Engineer: The target is an aminoacyl carrier protein from Gammaproteobacteria, with this sequence: MEEATRIATRLLGHIRSDLLETDESFGLDSDLFAAGLDSMSIMQIILFIEEEFSVKLPDNMITRATFCTARHIAEAIRENRG

The starting antibody Fv, numbered sequentially along its heavy (HC) and light (LC) chains, is: VH: QVQLQESGPGLVKPSETLSLTCTVSGGSISSSSNIWGWIRQPPGKGLEWIGSIGRRDRTNYNPSLKSRVTISVDTSKNQFSLKMNSMTAADTAVYYCAREGFDPDREQLLKVLPPFGYWGQGTLVTVSS VL: QSALTQPPSVSGAPGQRVAISCTGSSANIGGGGGVHWYQQLPRTAPKLLIYGNDLRPSGVPDRFSGSQSGTSASLVITGLQPEDEADYFCQSLYLRKLLPVFGTGTKVTVL

Predicted starting complex, target first:
């Protein structure tokens, strides 16, 4: 839980700074697809995860359910860190 | 329903800059998560992706062309554009604009990155003295 | 060069089945990205025929089908018709370079 929250916070920071235009209320549970997540951003998130957390997500985890929020992605990262 | 049409000069001199525009109709260029791209095809040869542009004017370019390519959007005209510097005879090709067809509702997202679902008719650009 | 490899040509008589292979590597097809297929009729723009390995856009007949295994993909045309005479291109993603990569193309001839 605390590790996943820390991962989600770091991921959200990257998403908000580089990938998506968001307002101040956008948080760990905010809907990324509603905020404009597109194919380019998804690819870049996958590469960021591999570079930053040394995790390659299994293909079956790269789903709308996982990528809908920063928290869901972070849970997937935590589950695959080793 | 979305339609794309390329426009620009058909003839470019060596070393000069190609400037092409793609006009989008039947939909807004700025709507949601659409990605817009340029792809070229030398006569009688295969397809080469040049680059794409998405939200916040974020671009992604073919590494082999990146140093001389710029793609931009003009939302007021519902258009996106390609500029390619330092043209040579090897750049003679049909140039297509296209829209990426991304369907985020599919079970596995990686499978659906990134097809090009809508294409313009193409415009031949010849580079000749 | 990162082009996906396709046979230069295949042929079949009307009504027959033809298959077009698309061979890549672990960097592209084997990296988990989908393989997309385009039909290009003479003097026309490419048209998306199959995406995500095996999905057909609306309006594409079910005699066109796709599959992917390992680092390779296949497009199959059953009940071959004269109007299927065209060039066919596969496409995948070289994810680490954010690079869409097309195949070398296959000319289908209907005998």
């Amino acid at each position: 839980m605390e590790e996943a929250t820390r991962i989600a916070t770091r991921l959200l920071g990257h998403i908000r700074s580089d990938l998506l235009e968001t307002d101040e209320s956008f948080g760990l549970d905010s809907d990324l697809f509603a905020a404009g997540l597109d194919s380019m951003s998804i690819m870049q998130i996958i590469l960021f995860i591999e570079e930053e957390f040394s995790v390659k997500l299994p293909d079956n985890m790269i789903t709308r359910a996982t990528f809908c929020t920063a928290r869901h992605i972070a849970e997937a990262i935590r589950e695959n860190r080793g | 329903q979305v339609q794309l049409q390329e426009s620009g000069p058909g003839l470019v001199k060596p070393s000069e800059t190609l400037s092409l525009t793609c006009t989008v109709s039947g939909g807004s260029i700025s709507s949601s998560s659409n990605i817009w791209g340029w792809i070229r095809q030398p006569p009688g040869k295969g397809l080469e992706w040049i680059g794409s542009i998405g939200r916040r004017d974020r671009t992604n370019y073919n590494p082999s062309l990146k140093s001389r390519v710029t793609i931009s959007v003009d939302t007021s005209k519902n258009q996106f554009s390609l500029k390619m510097n330092s043209m040579t005879a090897a750049d003679t090709a049909v140039y297509y604009c296209a829209r990426e067809g991304f369907d985020p509702d599919r079970e596995q997202l990686l499978k659906v990155l990134p097809p090009f679902g809508y294409w313009g008719q193409g415009t031949l650009v010849t580079v000749s003295s | 060069q990162s082009a996906l490899t396709q046979p230069p040509s295949v042929s079949g008589a009307p009504g027959q089945r033809v298959a077009i292979s698309c061979t890549g590597s672990s960097a592209n097809i084997g990296g988990g990205g989908g393989v997309h297929w385009y039909q290009q009729l003479p003097r026309t723009a490419p048209k998306l025929l199959i995406y995500g390995n095996d999905l057909r856009p609306s309006g594409v007949p079910d005699r066109f089908s796709g599959s992917q295994s390992g680092t390779s993909a296949s497009l199959v045309i059953t009940g071959l018709q004269p109007e299927d005479e065209a060039d066919y291109f596969c496409q995948s993603l070289y994810l680490r370079k954010l690079l869409p990569v097309f195949g070398t193309g296959t000319k289908v001839t209907v005998l």

Analyst: The structures are computed rather than measured, so every effect on binding is a prediction.

Engineer: Is HC R56K/E100I bad news for binding?

Analyst: Yes, very bad news, as modelled. HC R56 hydrogen-bonds to the backbone of target L20, whereas the lysine only rests against target E21. Isoleucine cannot make HC E100's hydrogen bond to target S39. Two polar links go together, so neither can be singled out.

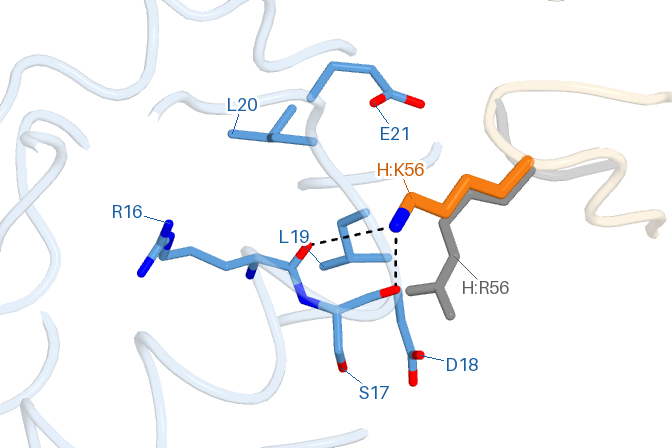
HC R56K near target R16 to E21, with the old binder overlaid on the new pose, the old side chain gray, the new orange and the target blue. Each close-up shows one of several predicted models, with close polar atoms joined by dashes; the description keeps to bonds found in a majority of the models.

Engineer: Would the HC P104E/E107H variant lose grip on the target?

Analyst: Yes, its predicted grip loosens greatly. HC P104 lies against target F33, while HC E107 only grazes target I62 to R64. The variant has no reliable placement, but putting a charge beside an aromatic ring and removing proline's stiffness from CDR-H3 are plausible costs.

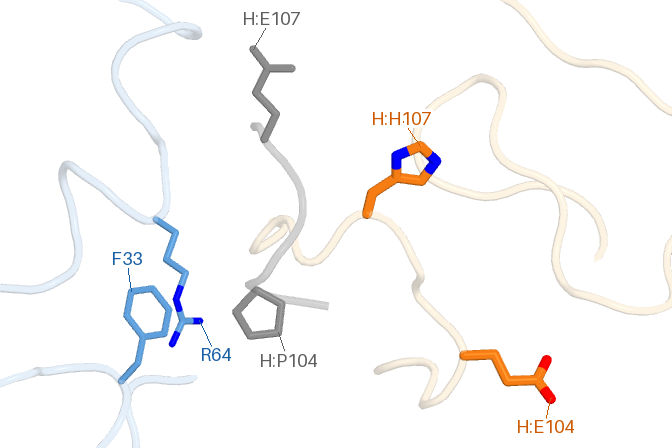
HC P104E/E107H overlaid on the earlier pose, with target F33 and R64.

Engineer: Might HC L109M with LC L95V/R96Q bind more poorly?

Analyst: Yes, much poorer binding is expected. HC L109 sits against target I62, T63 and F67, LC L95 covers target M43 and L47, and LC R96 forms a salt bridge with target E50. With all three altered, no trustworthy pose emerges to show which matters most.

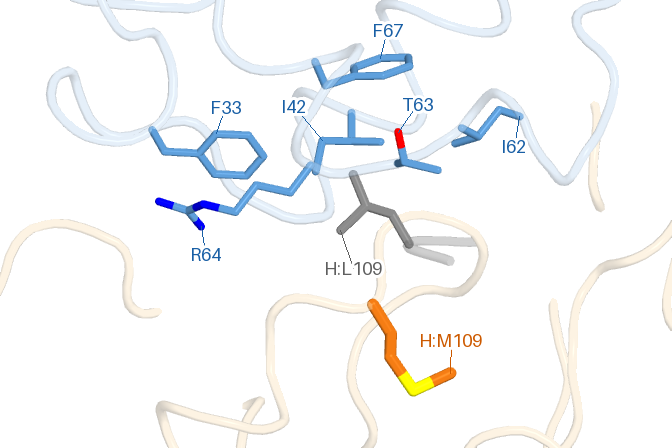
HC L109M overlaid on the earlier pose, among target F33, I62, T63 and F67.

Engineer: Would binding be better or worse after HC S33G/Q108N with LC R96S?

Analyst: Neither, it should be similar. Both HC positions only skim the target, before and after. LC S96 gives up the salt bridge to target E50, and LC L95 leaves target M43, but HC R58 gains contact with target D18. The bridge seems dispensable in this setting.

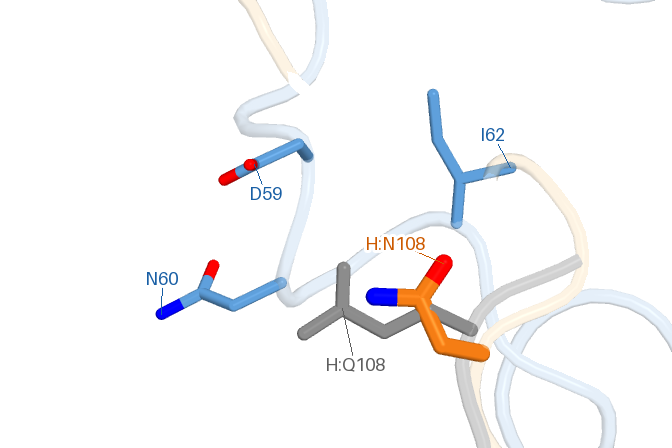
HC Q108N beside target D59, N60 and I62.

Engineer: Is the effect of HC S52P/G54N/D105P on affinity positive, negative or null?

Analyst: Strongly negative, by prediction. HC N54 gains a hydrogen bond to target D38, but HC D105's salt bridge to target R64 disappears and neither proline holds a contact. The pose shifts, and HC F102 leaves target D38 and S39. The prolines may distort the binding loops.

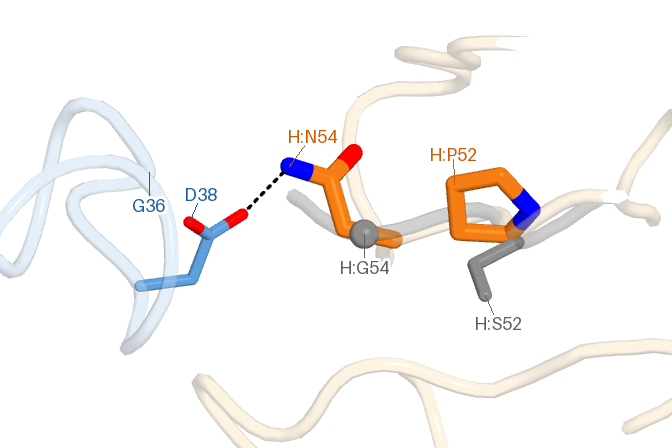
HC G54N/S52P near target G36 and D38, with the old binder overlaid on the new pose.

Engineer: Is HC R56K/P114A with LC L95I bad news?

Analyst: No, the prediction is good news, and this becomes the working design. HC K56 now hydrogen-bonds to the backbone of target R16 and S17 and lies against target L20 and E21. Alanine has the backbone NH that proline lacks, which may explain HC A114's new backbone bond to target S39. HC G101 also bonds to that serine, while HC E100 lets go. LC I95 makes lighter contact than the leucine did. Credit cannot be divided, but the earlier R56K result evidently depends on context.

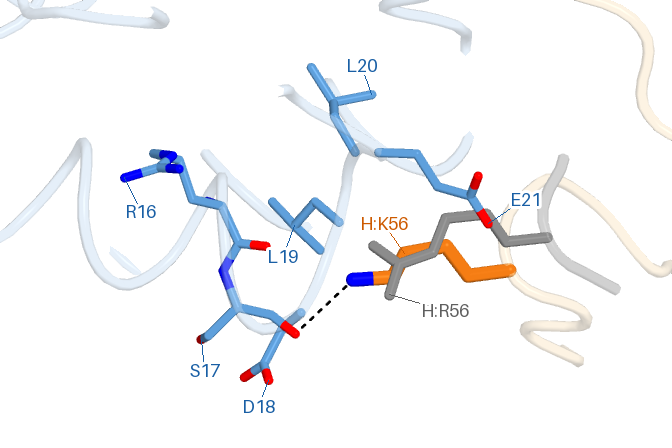
HC R56K alongside target R16 to E21.

Engineer: Would HC R55N with LC R96Y loosen the working design's grip?

Analyst: Yes, it is predicted to loosen. HC N55 turns a simple contact with target G36 into a hydrogen bond to its backbone. LC Y96 bonds to target E50 and K56, avoiding arginine's like charge near that lysine. However, the salt bridge to target E50 and HC G101's bond to target S39 are lost, perhaps outweighing those gains.

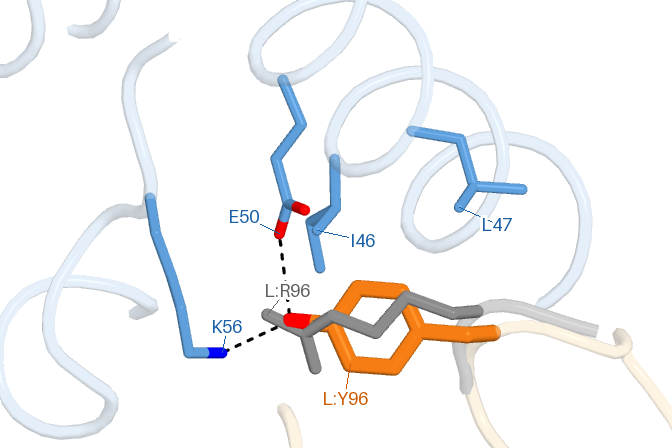
LC R96Y with target I46, L47, E50 and K56.

Engineer: Might HC K56R with LC R96S bind more poorly?

Analyst: Yes, poorer binding is expected. The restored HC arginine touches only target E21, without lysine's bonds to the backbone of target R16 and S17. LC S96 is too short to reach target E50 and hardly meets target L47. HC G101 again loses its bond.

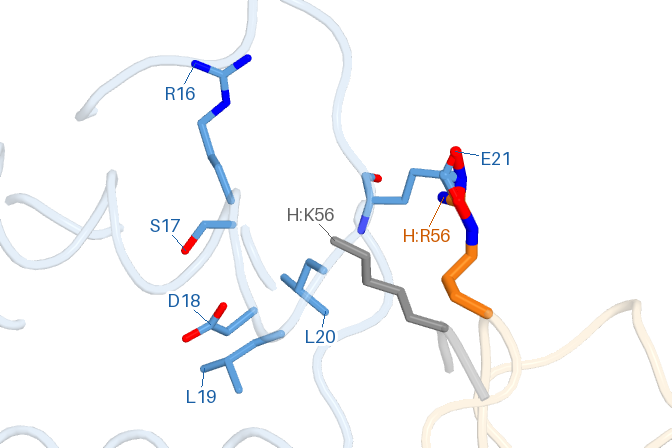
HC K56R beside target R16 to E21.

Engineer: Is binding better or worse after HC S33N/L109F/A114T?

Analyst: Worse, the models suggest. HC N33 adds a bond to the backbone of target L37, and HC F109 keeps leucine's contacts while reaching target I42. But HC T114 leans on target M43, and both backbone bonds to target S39 vanish. HC E100 bonds there again, apparently without compensating.

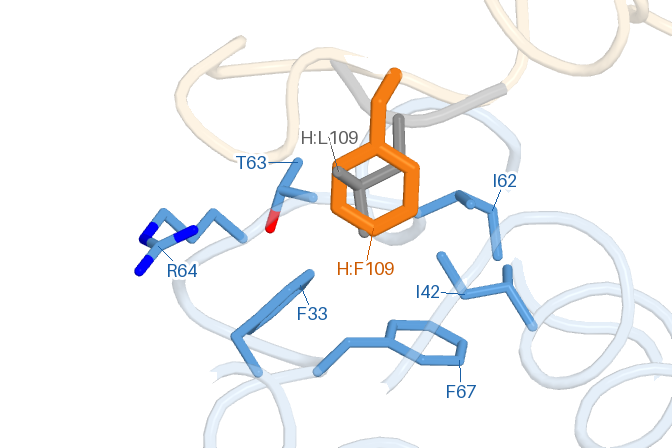
HC L109F among target F33, I42, I62 to R64 and F67.

Engineer: Is the effect of HC L109M/L110G positive, negative or null?

Analyst: The computed effect is strongly negative. HC L109 fills the patch around target F33, I62 and F67, and HC L110 covers target D59 and I62. The variant has no dependable pose. Glycine removes a nonpolar side chain and adds flexibility, which could unsettle the loop, though methionine may contribute too.

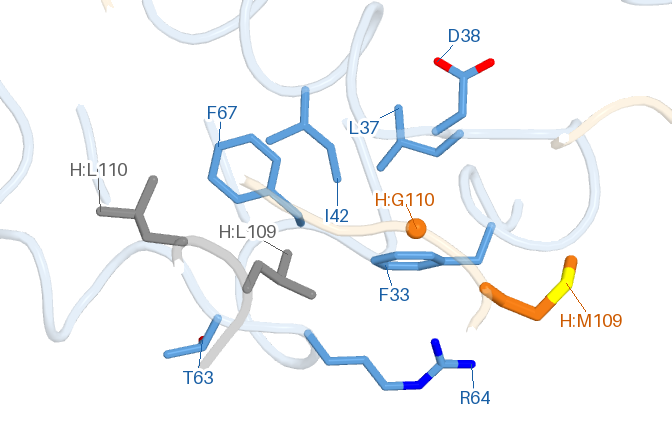
HC L109M/L110G overlaid on the earlier pose, near target F33, I42, T63 and F67.

Engineer: Is HC I35A/K56E/L109F bad news?

Analyst: Yes, it is predicted to be very bad news. Alanine loses HC I35's hold on target D38, S39 and M40. HC E56 bonds to the backbone of target E21, but brings like charges together and abandons target R16 and S17. HC F109 makes the same contacts as last time, so I suspect the other two substitutions.

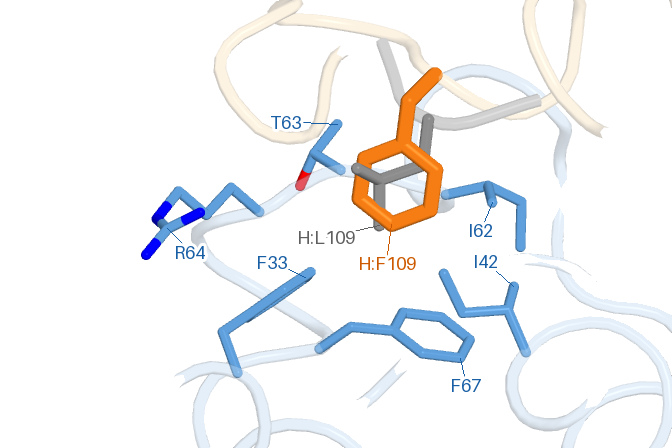
HC L109F with target F33, I42, I62 to R64 and F67.

Engineer: Would HC L109I/L113Y with LC L98I lose grip?

Analyst: Yes, a looser grip is predicted. HC I109 reaches target I42 but loses target F33 and the backbone pairing with target I62, perhaps because it branches so near the main chain. HC Y113 loses target I42, and LC I98 loses target Q44. Leucine's shape may suit these sites better.

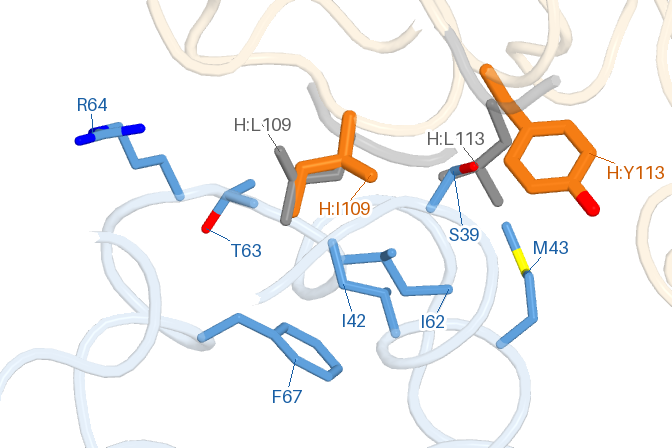
HC L109I/L113Y with target S39, I42, M43, I62 and F67.

Engineer: Might HC R55Q/R58G/L113S bind more poorly?

Analyst: Yes, it should bind more poorly. HC Q55 gains hydrogen bonds to target D38 and the backbone of target G36. However, glycine strips away HC R58's packing on target L19 and M40, and HC S113 no longer covers target I42 and M43. Both backbone bonds to target S39 also go. The two truncations could be masking a useful glutamine.

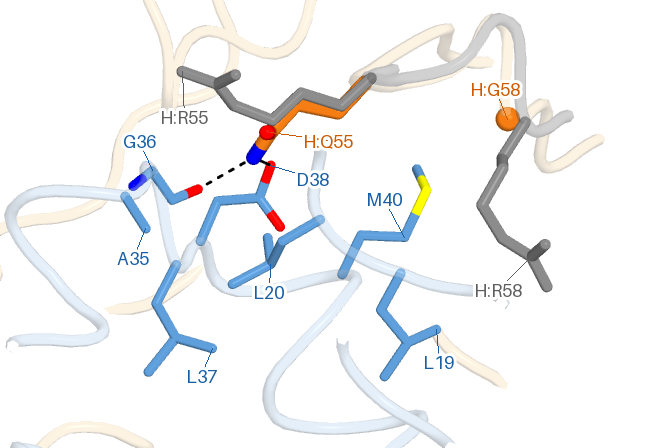
HC R55Q/R58G near target L19, G36, D38 and M40.

Engineer: Is binding better or worse after HC N60P/F102G with LC R96Y?

Analyst: Much worse, in the prediction. HC F102's ring lies against target F33, D38 and I42, and glycine replaces none of that. HC N60 only brushes target M40, and proline makes no lasting contact. LC Y96 this time merely grazes target K56. Losing the ring is a likely cause, though it is not isolated.

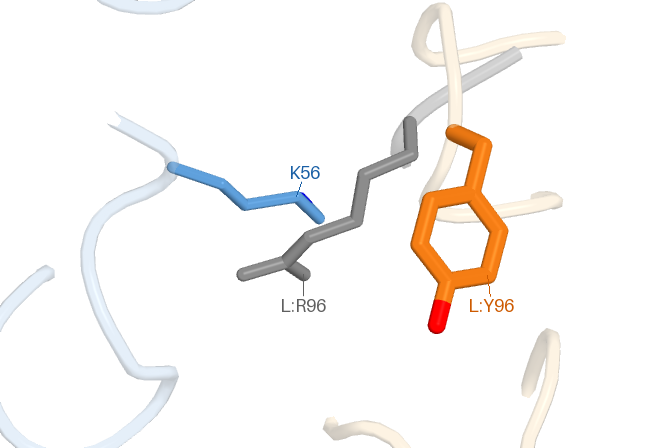
LC R96Y near target K56, with the old binder overlaid on the new pose.

Engineer: Is HC S33G/Q108N with LC R96S positive, negative or null on the current working design?

Analyst: Negative, as computed, although the same set is neutral on the starting design. The HC positions remain peripheral. LC R96 here both packs against target L47 and pairs with target E50, so serine may have more to forfeit, and no new contact offsets it.

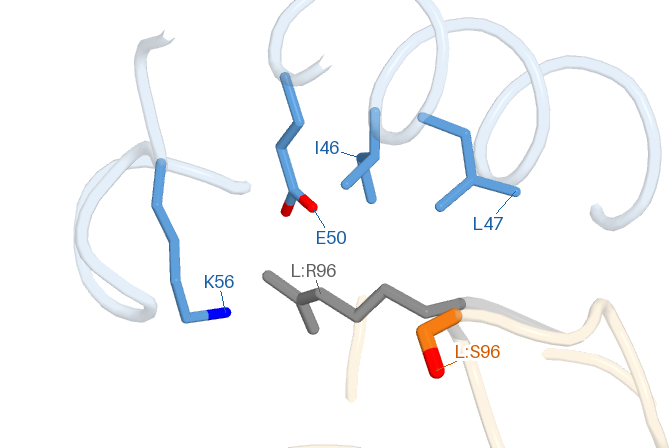
LC R96S with target I46, L47, E50 and K56.

Engineer: Is HC G54A/R55Q bad news?

Analyst: No, it is expected to be good news, and it becomes the working design. Alanine's methyl group settles against target M40, which glycine scarcely reaches. Where HC R55 only rests on target G36, glutamine lies against target L20 and hydrogen-bonds to the backbone of target E21, A35 and G36. Its amide can both donate and accept bonds, which suits exposed main chain. HC K56 and HC N60 also gain contacts. Either substitution, or both, could be responsible.

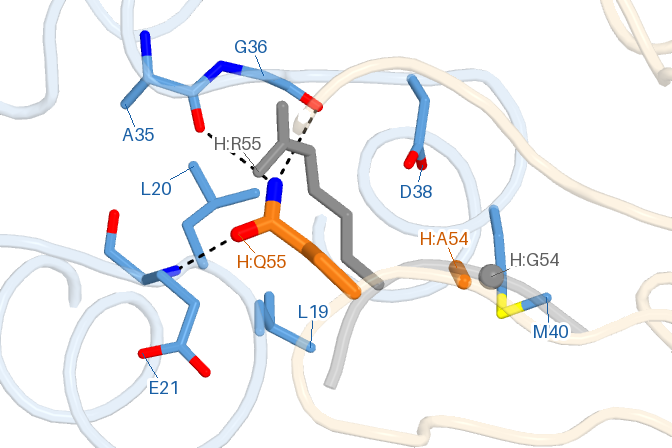
HC R55Q/G54A among target L20, E21, A35, G36 and M40.

Engineer: Would HC Q55Y/R58M/L109Q lose grip?

Analyst: Yes, its modelled grip loosens sharply, and the pose shifts. HC Y55 trades glutamine's backbone bonds for contact with target L19. HC M58 still packs, but lacks arginine's salt bridge to target D38 and its bonds to target Q44 and the L19 backbone. HC Q109 falls away from leucine's largely nonpolar patch, probably a poor home for an amide.

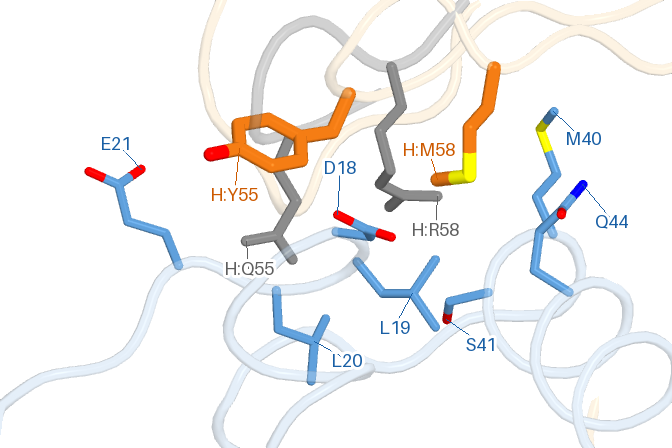
HC R58M/Q55Y near target L19, L20, E21, M40 and Q44.

Engineer: Which design is best overall?

Analyst: The one carrying HC G54A/R55Q/R56K/P114A and LC L95I, predicted to bind far better than the start, with a confidently modelled interface: VH: QVQLQESGPGLVKPSETLSLTCTVSGGSISSSSNIWGWIRQPPGKGLEWIGSIAQKDRTNYNPSLKSRVTISVDTSKNQFSLKMNSMTAADTAVYYCAREGFDPDREQLLKVLAPFGYWGQGTLVTVSS VL: QSALTQPPSVSGAPGQRVAISCTGSSANIGGGGGVHWYQQLPRTAPKLLIYGNDLRPSGVPDRFSGSQSGTSASLVITGLQPEDEADYFCQSLYIRKLLPVFGTGTKVTVL

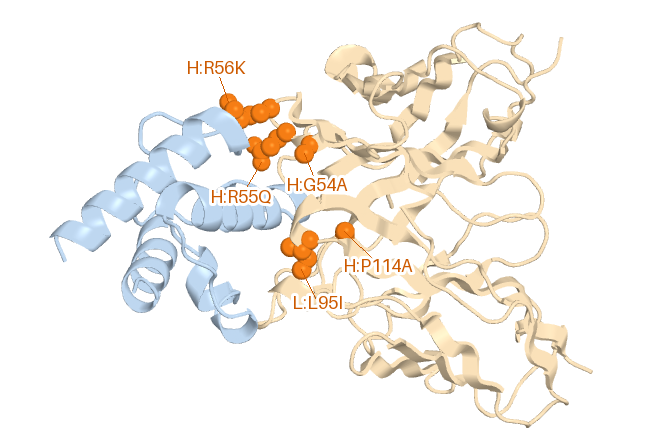
The whole final complex, with the target pale blue, the binder pale orange and the side chains that differ from the start as orange spheres.

Engineer: What does this target want from a binder?

Analyst: The predictions favor nonpolar cover with well-placed hydrogen bonds. Target F33, I42, M43, I62 and F67 suit an aromatic at HC 102, proline at HC 104 and leucines at HC 109, 110 and 113. Target M40 takes HC I35 and HC A54, while LC L93, I95 and L98 gather around target M43.

For polar contacts, they favor glutamine at HC 55 against the target's backbone, lysine at HC 56 along target D18 to E21, and alanine at HC 114 with its backbone free for target S39. Arginines at HC 58 and LC 96 meet the acidic target D38 and E50.

Most of these preferences are inferred from combined substitutions. They argue against shrinking the large nonpolar side chains, replacing HC L109, putting an acid beside target E21, or adding prolines to the loops. An extra hydrogen bond seldom appears to repay the loss of established contacts.